Recognizing a Helical Surface on a Nucleotidyl Transferase Domain

An antibody at this site faces a mixed chemical problem: aromatic side chains lie among charged ones, across helices and adjoining loops. The binder must cover the nonpolar surface without stranding the polar groups beside it. The target is a polymerase nucleotidyl transferase domain-containing protein from Campylobacterota. Every structure and outcome described here is a model's prediction, and none is an experimental measurement.

Target sequence: MTKEFIINYLSEHKDEFSQKFGITKLGLFGSYVRDEAKNSSDVDILIELENNLTNIHEKKLEFKKTLEDFFHLNVDIAREKYLKPLSKQEILKEVEFV

Starting antibody Fv: VH: QVQLVQSGAEVKKPGSSVKVSCKASGGTFSNPYDSWVRQAPGQGLEWMGGILITLGMTNYAQKFQGRVTITADESTSTAYMELSSLRSEDTAVYYCARQRRYDSPRSNRPALFLAIWGQGTTVTVSS VL: QSALTQPASVSASPGQSITISCTGTSSDVGDLDDVSWYQQHPGKAPKLLIFDVSERASGVSHRFSGSKSGNTASLTISGLQAEDEADYYCASVAPPSRWVFGTGTKVTVL

In silico complex, binder last:
Amino acid sequence: MTKEFIINYLSEHKDEFSQKFGITKLGLFGSYVRDEAKNSSDVDILIELENNLTNIHEKKLEFKKTLEDFFHLNVDIAREKYLKPLSKQEILKEVEFV
Amino acid sequence: QVQLVQSGAEVKKPGSSVKVSCKASGGTFSNPYDSWVRQAPGQGLEWMGGILITLGMTNYAQKFQGRVTITADESTSTAYMELSSLRSEDTAVYYCARQRRYDSPRSNRPALFLAIWGQGTTVTVSS
Amino acid sequence: QSALTQPASVSASPGQSITISCTGTSSDVGDLDDVSWYQQHPGKAPKLLIFDVSERASGVSHRFSGSKSGNTASLTISGLQAEDEADYYCASVAPPSRWVFGTGTKVTVL
Repeated sequence: MTKEFIINYLSEHKDEFSQKFGITKLGLFGSYVRDEAKNSSDVDILIELENNLTNIHEKKLEFKKTLEDFFHLNVDIAREKYLKPLSKQEILKEVEFV
Repeated sequence: QVQLVQSGAEVKKPGSSVKVSCKASGGTFSNPYDSWVRQAPGQGLEWMGGILITLGMTNYAQKFQGRVTITADESTSTAYMELSSLRSEDTAVYYCARQRRYDSPRSNRPALFLAIWGQGTTVTVSS
Repeated sequence: QSALTQPASVSASPGQSITISCTGTSSDVGDLDDVSWYQQHPGKAPKLLIFDVSERASGVSHRFSGSKSGNTASLTISGLQAEDEADYYCASVAPPSRWVFGTGTKVTVL
């Protein structure tokens, strides 16, 4: 599992993610982006959602499970809107948006 | 309970293609993933590829890359596997199987397994 | 070239117990923390027996049990019966979404 494999799949299916989950911005961060990933490393995904999206918790959970079932790795979903300022600064320095 | 029903047996000539269907019935699926697995006479199980049906996300075994195409029609709950440039060694029974997840208390990632299998489709490639 | 190695055949008399090993042969298979087991009778589709190493699928007899130690998973059939004569396969998922099947074990009931 490589950064480029993950980025290519996310980029290839971005429109489907937008339609099904309301995702407007999608990026990879964490150990895969830093080339520090181990065989069991989590996949860290940063998202933005469309305004006034309904059933946000359900959609976020469904998106997480969808990626986990495909990658067979734990997937952590972070929303840029709710990041604390120091974490947001660190994540935005490394994130690769698709 | 959910059932997977596959299309009927096929006899094909070398160089042609085959497209096998797999229709799900009897339930609602969130996030369905279907794998295709084949078995030549007297041989073991060989994974060919799979599709996450709601998004069309596919992964193919390297051996079949370029010859296999897996597609799905979510509106009819049907997945398709097409194998091109057929050879005699492609003579096999072709299965579809539906993946399920279990949220294991021992791990933060899901345990995946092939819960439901179609009845199989015999494909015979002969001159 | 990931593979899961199983013994080619195992045989025992009715009432005995047998154990089928499934050993990972590459780093791509990992530590087999997700192994599942399948039974296949001649001319039939495979049937799920065990998932997540040791969880029995619905309707599967308690005579079937699964375990693992290191890179070796095991399926145990206790109280062997004639209908247990079949082929048995282990399987695991290598990321991403790549299913790896074991080489298969033919069980013969003597």

Numbering runs sequentially along each chain. Binder residues carry a VH or VL prefix, and unprefixed residues belong to the target. Each trial is compared with the reference, the best design up to that point.

The first trial is VH Phe29Ser, in CDR-H1, where the phenylalanine makes no steady target contact. When it is introduced, predicted binding improves. The serine makes no steady contact either, so the contacts do not explain the gain. This variant becomes the reference.

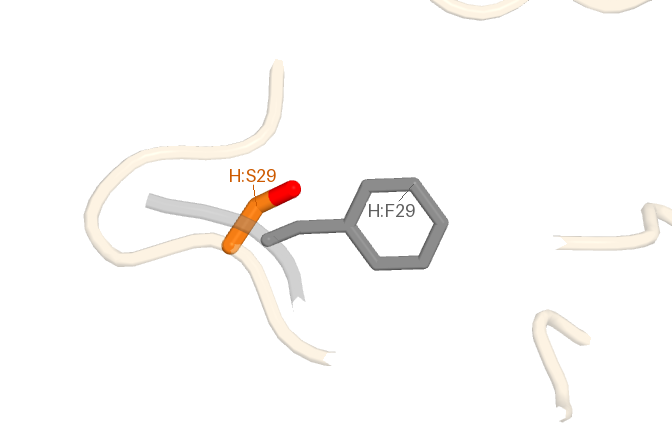
VH Phe29Ser, with no target residue near enough to draw; close-ups show old side chains in gray, new ones in orange and target residues in blue. Each close-up shows one of several predicted models, with close polar atoms joined by dashes; some don't hold up in repeat predictions, and the text doesn't count them.

The next trial is VH Leu55Pro + VH Pro110Gly + VL Val93Ile. The leucine, in CDR-H2, rests on Glu16 and Phe17 and hydrogen-bonds to His13 through its backbone. The proline, in CDR-H3, lies against Glu68, and both it and the CDR-L3 valine make backbone hydrogen bonds to His72. The predicted verdict is a severely impaired binder, with no reliable pose. Stiffening one loop while loosening another may disrupt those backbone bonds.

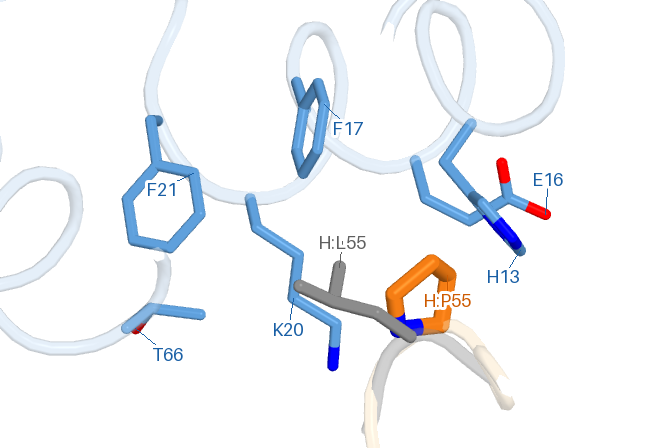
VH Leu55Pro, overlaid on the earlier pose, beside His13, Glu16, Phe17, Lys20 and Phe21.

In VH Asp103Arg + VH Leu112His + VL Val93Trp, the original aspartate only grazes Lys65, the leucine covers Asp69 and His72, and the valine also meets His72. Versus the reference, this is probably a far weaker binder. No dependable placement emerges; crowding at His72 or repulsion from Lys65 could be responsible.

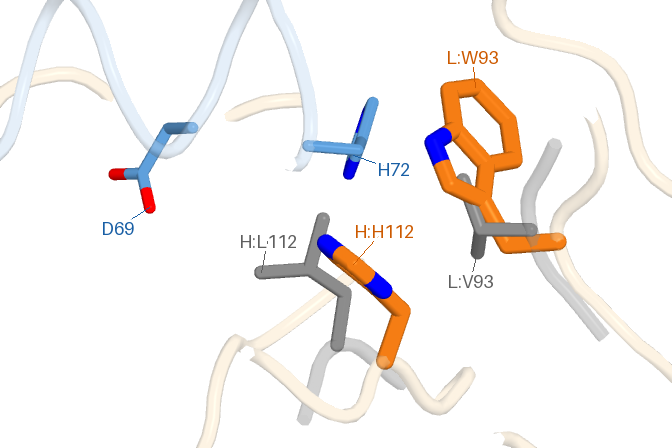
VH Leu112His and VL Val93Trp with Asp69 and His72.

VH Arg109Glu replaces a CDR-H3 arginine that lies along His72 and Leu73 and hydrogen-bonds to the His72 backbone. With this substitution, modelled binding declines sharply, and the pose becomes uncertain. A negative charge plausibly ill suits a loop that faces Asp42, Glu68 and Asp69.

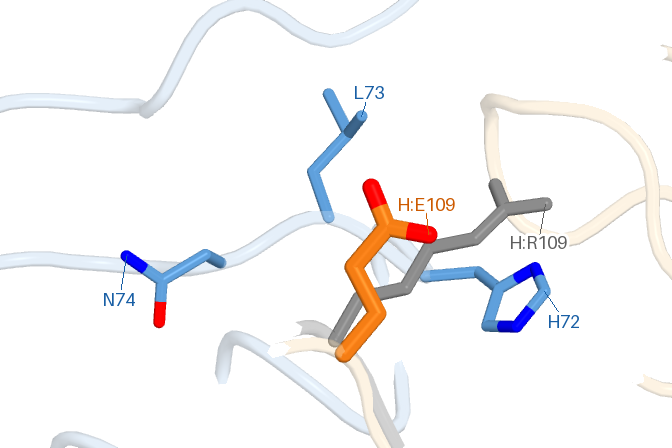
VH Arg109Glu with His72, Leu73 and Asn74.

The trial VH Tyr33Ile + VH Leu55Phe + VL Asp34Leu changes residues touching, respectively, Phe70, the helix around Phe17, and His72. The computed verdict is an improved binder, and all three substitutions enter the reference. VH Ile33 meets both Asp69 and Phe70, while VH Phe55 extends to Lys20 and Phe21. VL Leu34 has no steady contact, and VH Arg109 loses its hydrogen bond. Better coverage of the aromatic patch may outweigh these losses, though no single substitution can be credited.

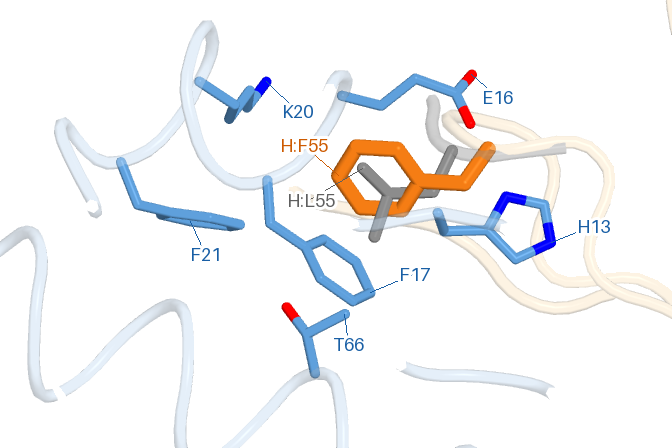
VH Leu55Phe among His13, Glu16, Phe17, Lys20, Phe21 and Thr66.

Next comes VH Asn108Lys + VL Leu34Asp + VL Val93Ile. The asparagine hydrogen-bonds to Asp42 and touches Asn74, the leucine is unengaged, and the valine lies against His72. Against the reference, this is predicted to be the stronger binder, and the whole set is carried forward. VH Lys108 forms a salt bridge with Asp42, the restored VL Asp34 hydrogen-bonds to His72, and VL Ile93 stays against that histidine. VL Ser97 also gains a hydrogen bond to the Phe71 backbone. Better matching of polar partners is a likely contributor.

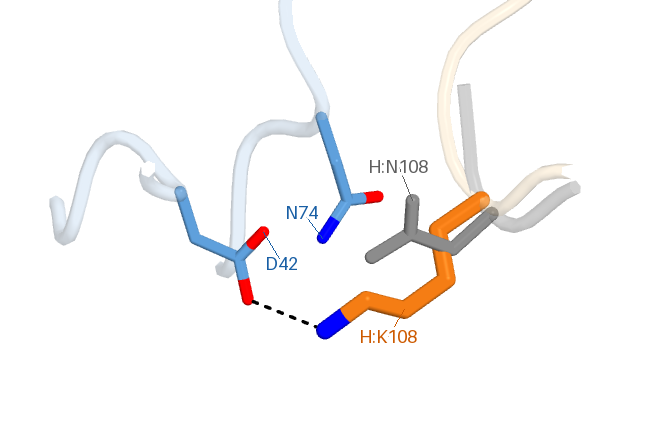
VH Asn108Lys with Asp42 and Asn74.

VH Lys108Asn + VH Pro110Asn + VL Asp34Ser alters the partner of Asp42, the proline at Glu68 and His72, and the aspartate bonded to His72. When these are introduced, predicted binding falls steeply. The Asp42 salt bridge disappears, VH Asn110 only brushes the target, and VL Ser34 loses touch. VH Arg101 also gives up its salt bridge to Glu68, suggesting that the proline helps brace CDR-H3.

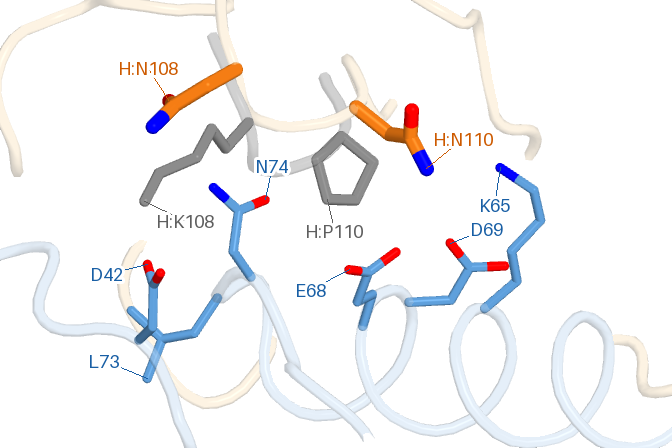
VH Pro110Asn and VH Lys108Asn near Asp42, Glu68, Asp69 and Asn74.

VH Gly56His adds a side chain in CDR-H2, where glycine makes only glancing contact with His13. The predicted verdict is an impaired binder. The histidine gains no firmer contact, and the distant VL Ser97 releases Phe71. Local contacts explain little; the loop may need a backbone shape that glycine adopts most easily.

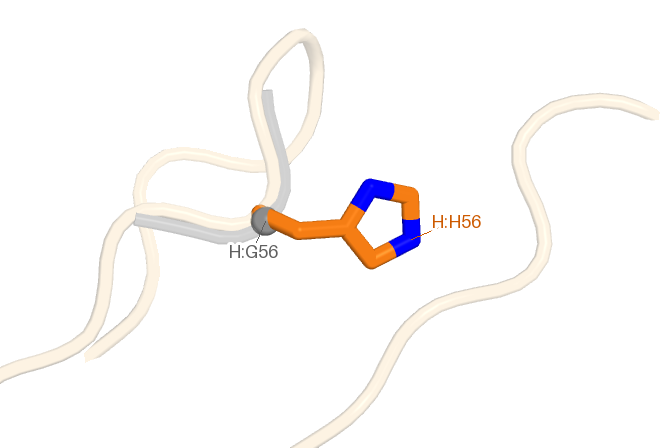
VH Gly56His, with no target residue close enough to be shown.

In VH Phe55Leu + VL Ile93Val + VL Pro96Phe, the original phenylalanine spans Glu16, Phe17, Lys20, Phe21 and Thr66, the isoleucine touches His72, and the proline touches Met1 and Phe5. Versus the reference, the variant is probably the weaker binder. VL Phe96 reaches further, to Ile6, Phe71 and Leu73, and VL Val93 regains a backbone bond to His72. However, VH Leu55 withdraws from Lys20, Phe21 and Thr66, and VL Ser97 from Phe71. The new contacts apparently do not repay those lost.

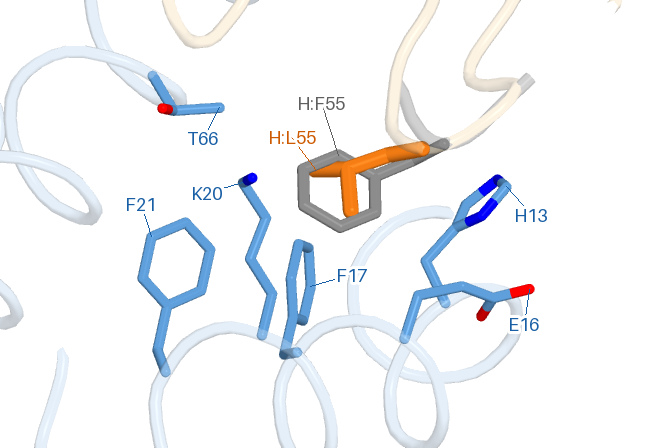
VH Phe55Leu with Glu16, Phe17, Lys20, Phe21 and Thr66.

VH Gly56Pro returns to the glycine beside His13. With proline introduced, computed binding declines greatly. VH Pro56 makes a backbone hydrogen bond to His13, but VH Phe55 loses its own, and VH Thr58 loses its bond to Tyr9. As with histidine, the loop seems to depend on glycine's conformational freedom.

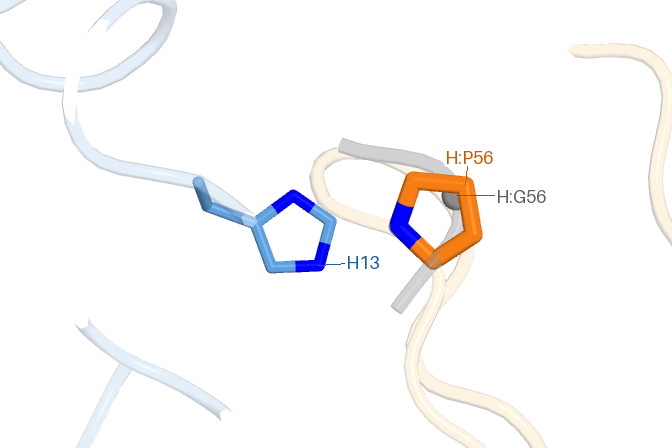
VH Gly56Pro beside His13.

VH Phe55Tyr + VH Gln99Asn + VH Arg109Asp changes the ring on the Phe17 patch, a glutamine bonded to the Asp69 backbone, and the arginine along His72, Leu73 and Asn74. The modelled verdict is a heavily impaired binder, lacking a trustworthy pose. This echoes VH Arg109Glu, although the other substitutions may share the blame.

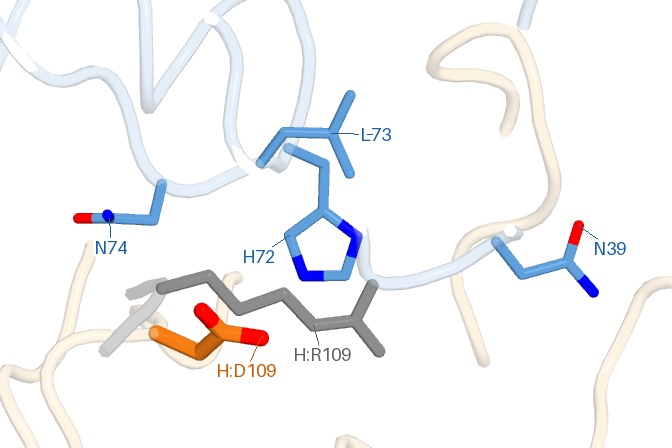
VH Arg109Asp, superimposed on the earlier pose, with Asn39, His72, Leu73 and Asn74.

In VH Arg101Pro + VH Pro110Phe + VL Ser97Asn, the original arginine forms salt bridges with Glu68 and Asp69 and bonds to the Lys65 backbone. The proline meets Glu68 and His72, and the serine bonds to the backbones of Phe70 and Phe71. Relative to the reference, this is expected to be a much weaker binder. No convincing pose is found, perhaps because CDR-H3 loses both a charged anchor and its shape.

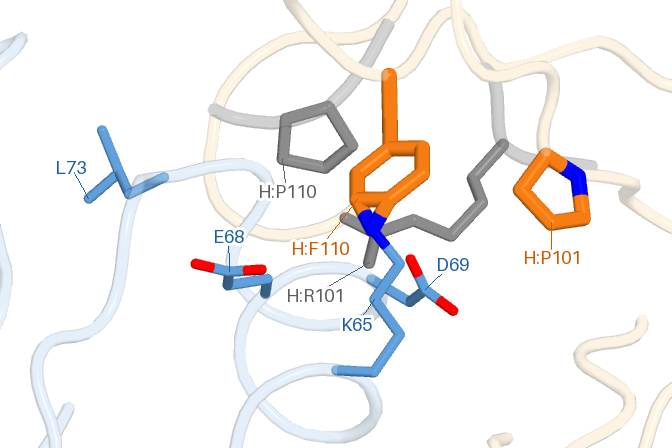
VH Pro110Phe and VH Arg101Pro with Lys65, Glu68, Asp69 and Leu73.

VH Thr54Ser + VH Asn59Ser + VL Ile93Arg replaces residues lying against Lys20, Phe5 and His72, respectively. When they are introduced, predicted binding declines. VH Ser54 loses contact, VH Ser59 shifts to Phe70, and VL Arg93 remains on His72, while VL Ser97 lets go of Phe71. New polar links elsewhere, including a salt bridge from VH Asp103 to Lys65, seem not to offset the lost packing.

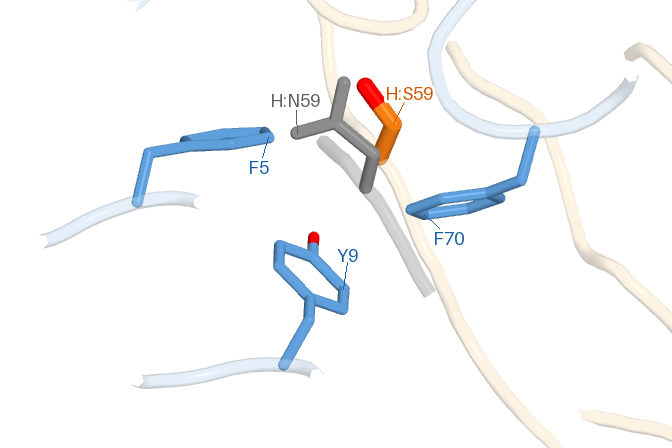
VH Asn59Ser with Phe5, Tyr9 and Phe70.

VH Ile33Val + VH Gly56Asp + VH Asp103Glu alters the isoleucine on Asp69 and Phe70 and residues that merely skim His13 and Lys65. The predicted verdict is a greatly impaired binder. The shorter VH Val33 misses Phe70 and hardly reaches Asp69, while neither new acid gains a firm contact. Both the lost packing and the replacement of glycine could contribute.

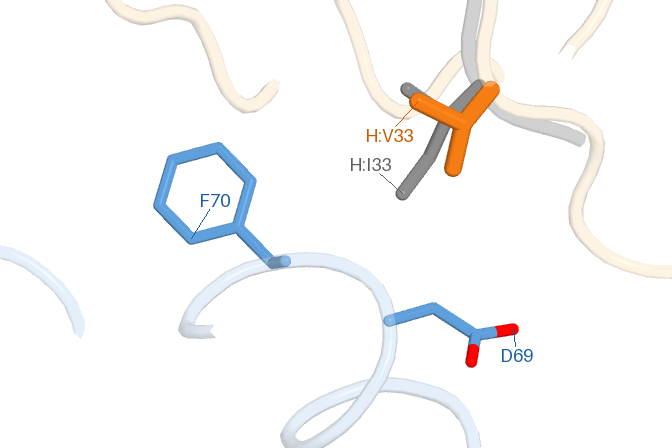
VH Ile33Val with Asp69 and Phe70.

In VH Ser30Asn + VH Phe55Tyr + VL Pro96Gly, the original serine grazes Glu62, the phenylalanine covers the patch around Phe17, and the proline rests on Met1 and Phe5. Versus the reference, the variant is probably far weaker. VH Asn30 gains nothing, and VH Tyr55 keeps most of the patch but loses Lys20. VL Gly96 abandons Met1 and Phe5 and takes over from VL Ser97 in bonding to Phe71. A looser CDR-L3 or a poorly accommodated hydroxyl might explain the drop.

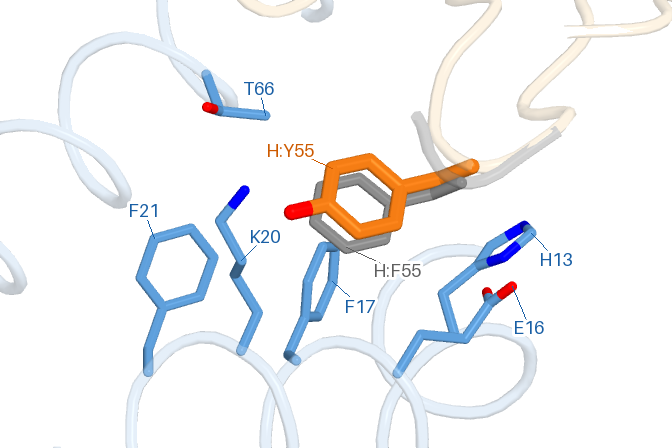
VH Phe55Tyr with Glu16, Phe17, Lys20, Phe21 and Thr66.

VH Thr58Ala + VH Leu112Tyr + VL Ser97Gly changes the threonine whose backbone bonds to Tyr9, the leucine on Asp69 and His72, and the serine at Phe70 and Phe71. With these introduced, modelled binding drops sharply. VH Ala58 keeps its bond, and VH Tyr112 adds hydrogen bonds to Asp69 and the Glu68 backbone. Yet VL Gly97 retains only a backbone bond to Phe71, VH Arg101 loosens its hold, and VH Lys108 loses its salt bridge. The bulkier tyrosine may displace its CDR-H3 neighbors.

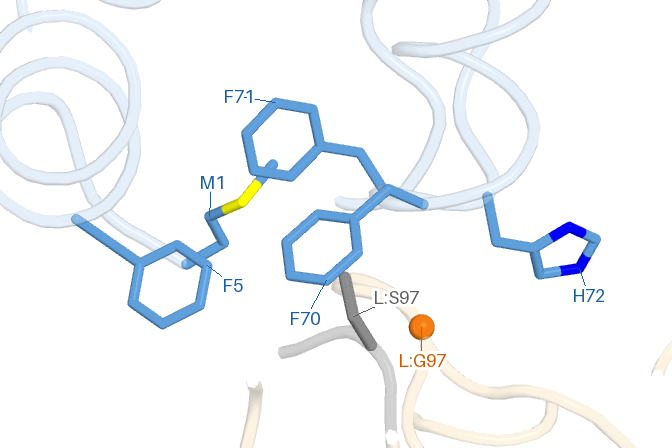
VL Ser97Gly near Phe70, Phe71 and His72.

The best design overall is therefore the reference established in the sixth trial. It differs from the start by VH Phe29Ser + VH Tyr33Ile + VH Leu55Phe + VH Asn108Lys + VL Val93Ile, and is predicted to bind far better, with a confidently modelled interface.

Final sequence: VH: QVQLVQSGAEVKKPGSSVKVSCKASGGTSSNPIDSWVRQAPGQGLEWMGGILITFGMTNYAQKFQGRVTITADESTSTAYMELSSLRSEDTAVYYCARQRRYDSPRSKRPALFLAIWGQGTTVTVSS VL: QSALTQPASVSASPGQSITISCTGTSSDVGDLDDVSWYQQHPGKAPKLLIFDVSERASGVSHRFSGSKSGNTASLTISGLQAEDEADYYCASIAPPSRWVFGTGTKVTVL

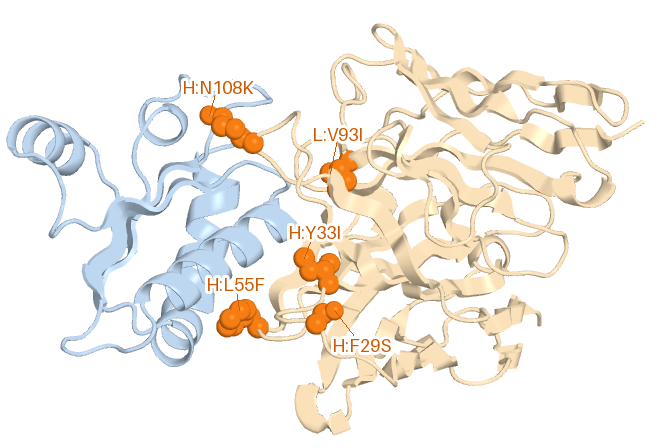
The final complex, with the target pale blue, the binder pale orange and side chains that differ from the start as orange spheres.

The predictions favor nonpolar cover for this target's aromatic surface: VH Phe55 over Phe17 and Phe21, with VH Ile33, VH Leu52 and VH Met57 around Phe70, and VL Pro96 against Met1 and Phe5. They favor positive charge in CDR-H3, with VH Arg101 at Glu68 and Asp69, VH Lys108 at Asp42, and VH Arg109 along the His72 loop. His72 is best served by aliphatic packing from VH Leu112 and VL Ile93 and by hydrogen bonds from VL Asp34 and the VH Pro110 backbone, while the small hydroxyl side chain of VL Ser97 suits the neighboring target backbone.

The clearest things to avoid, each supported by a lone substitution, are an acid in place of VH Arg109 and the replacement of VH Gly56. Combined trials also caution against replacing VH Pro110, enlarging VH Leu112 or shrinking the side chains on the aromatic patch. In these models, a new contact tends not to help when it comes at the cost of established ones.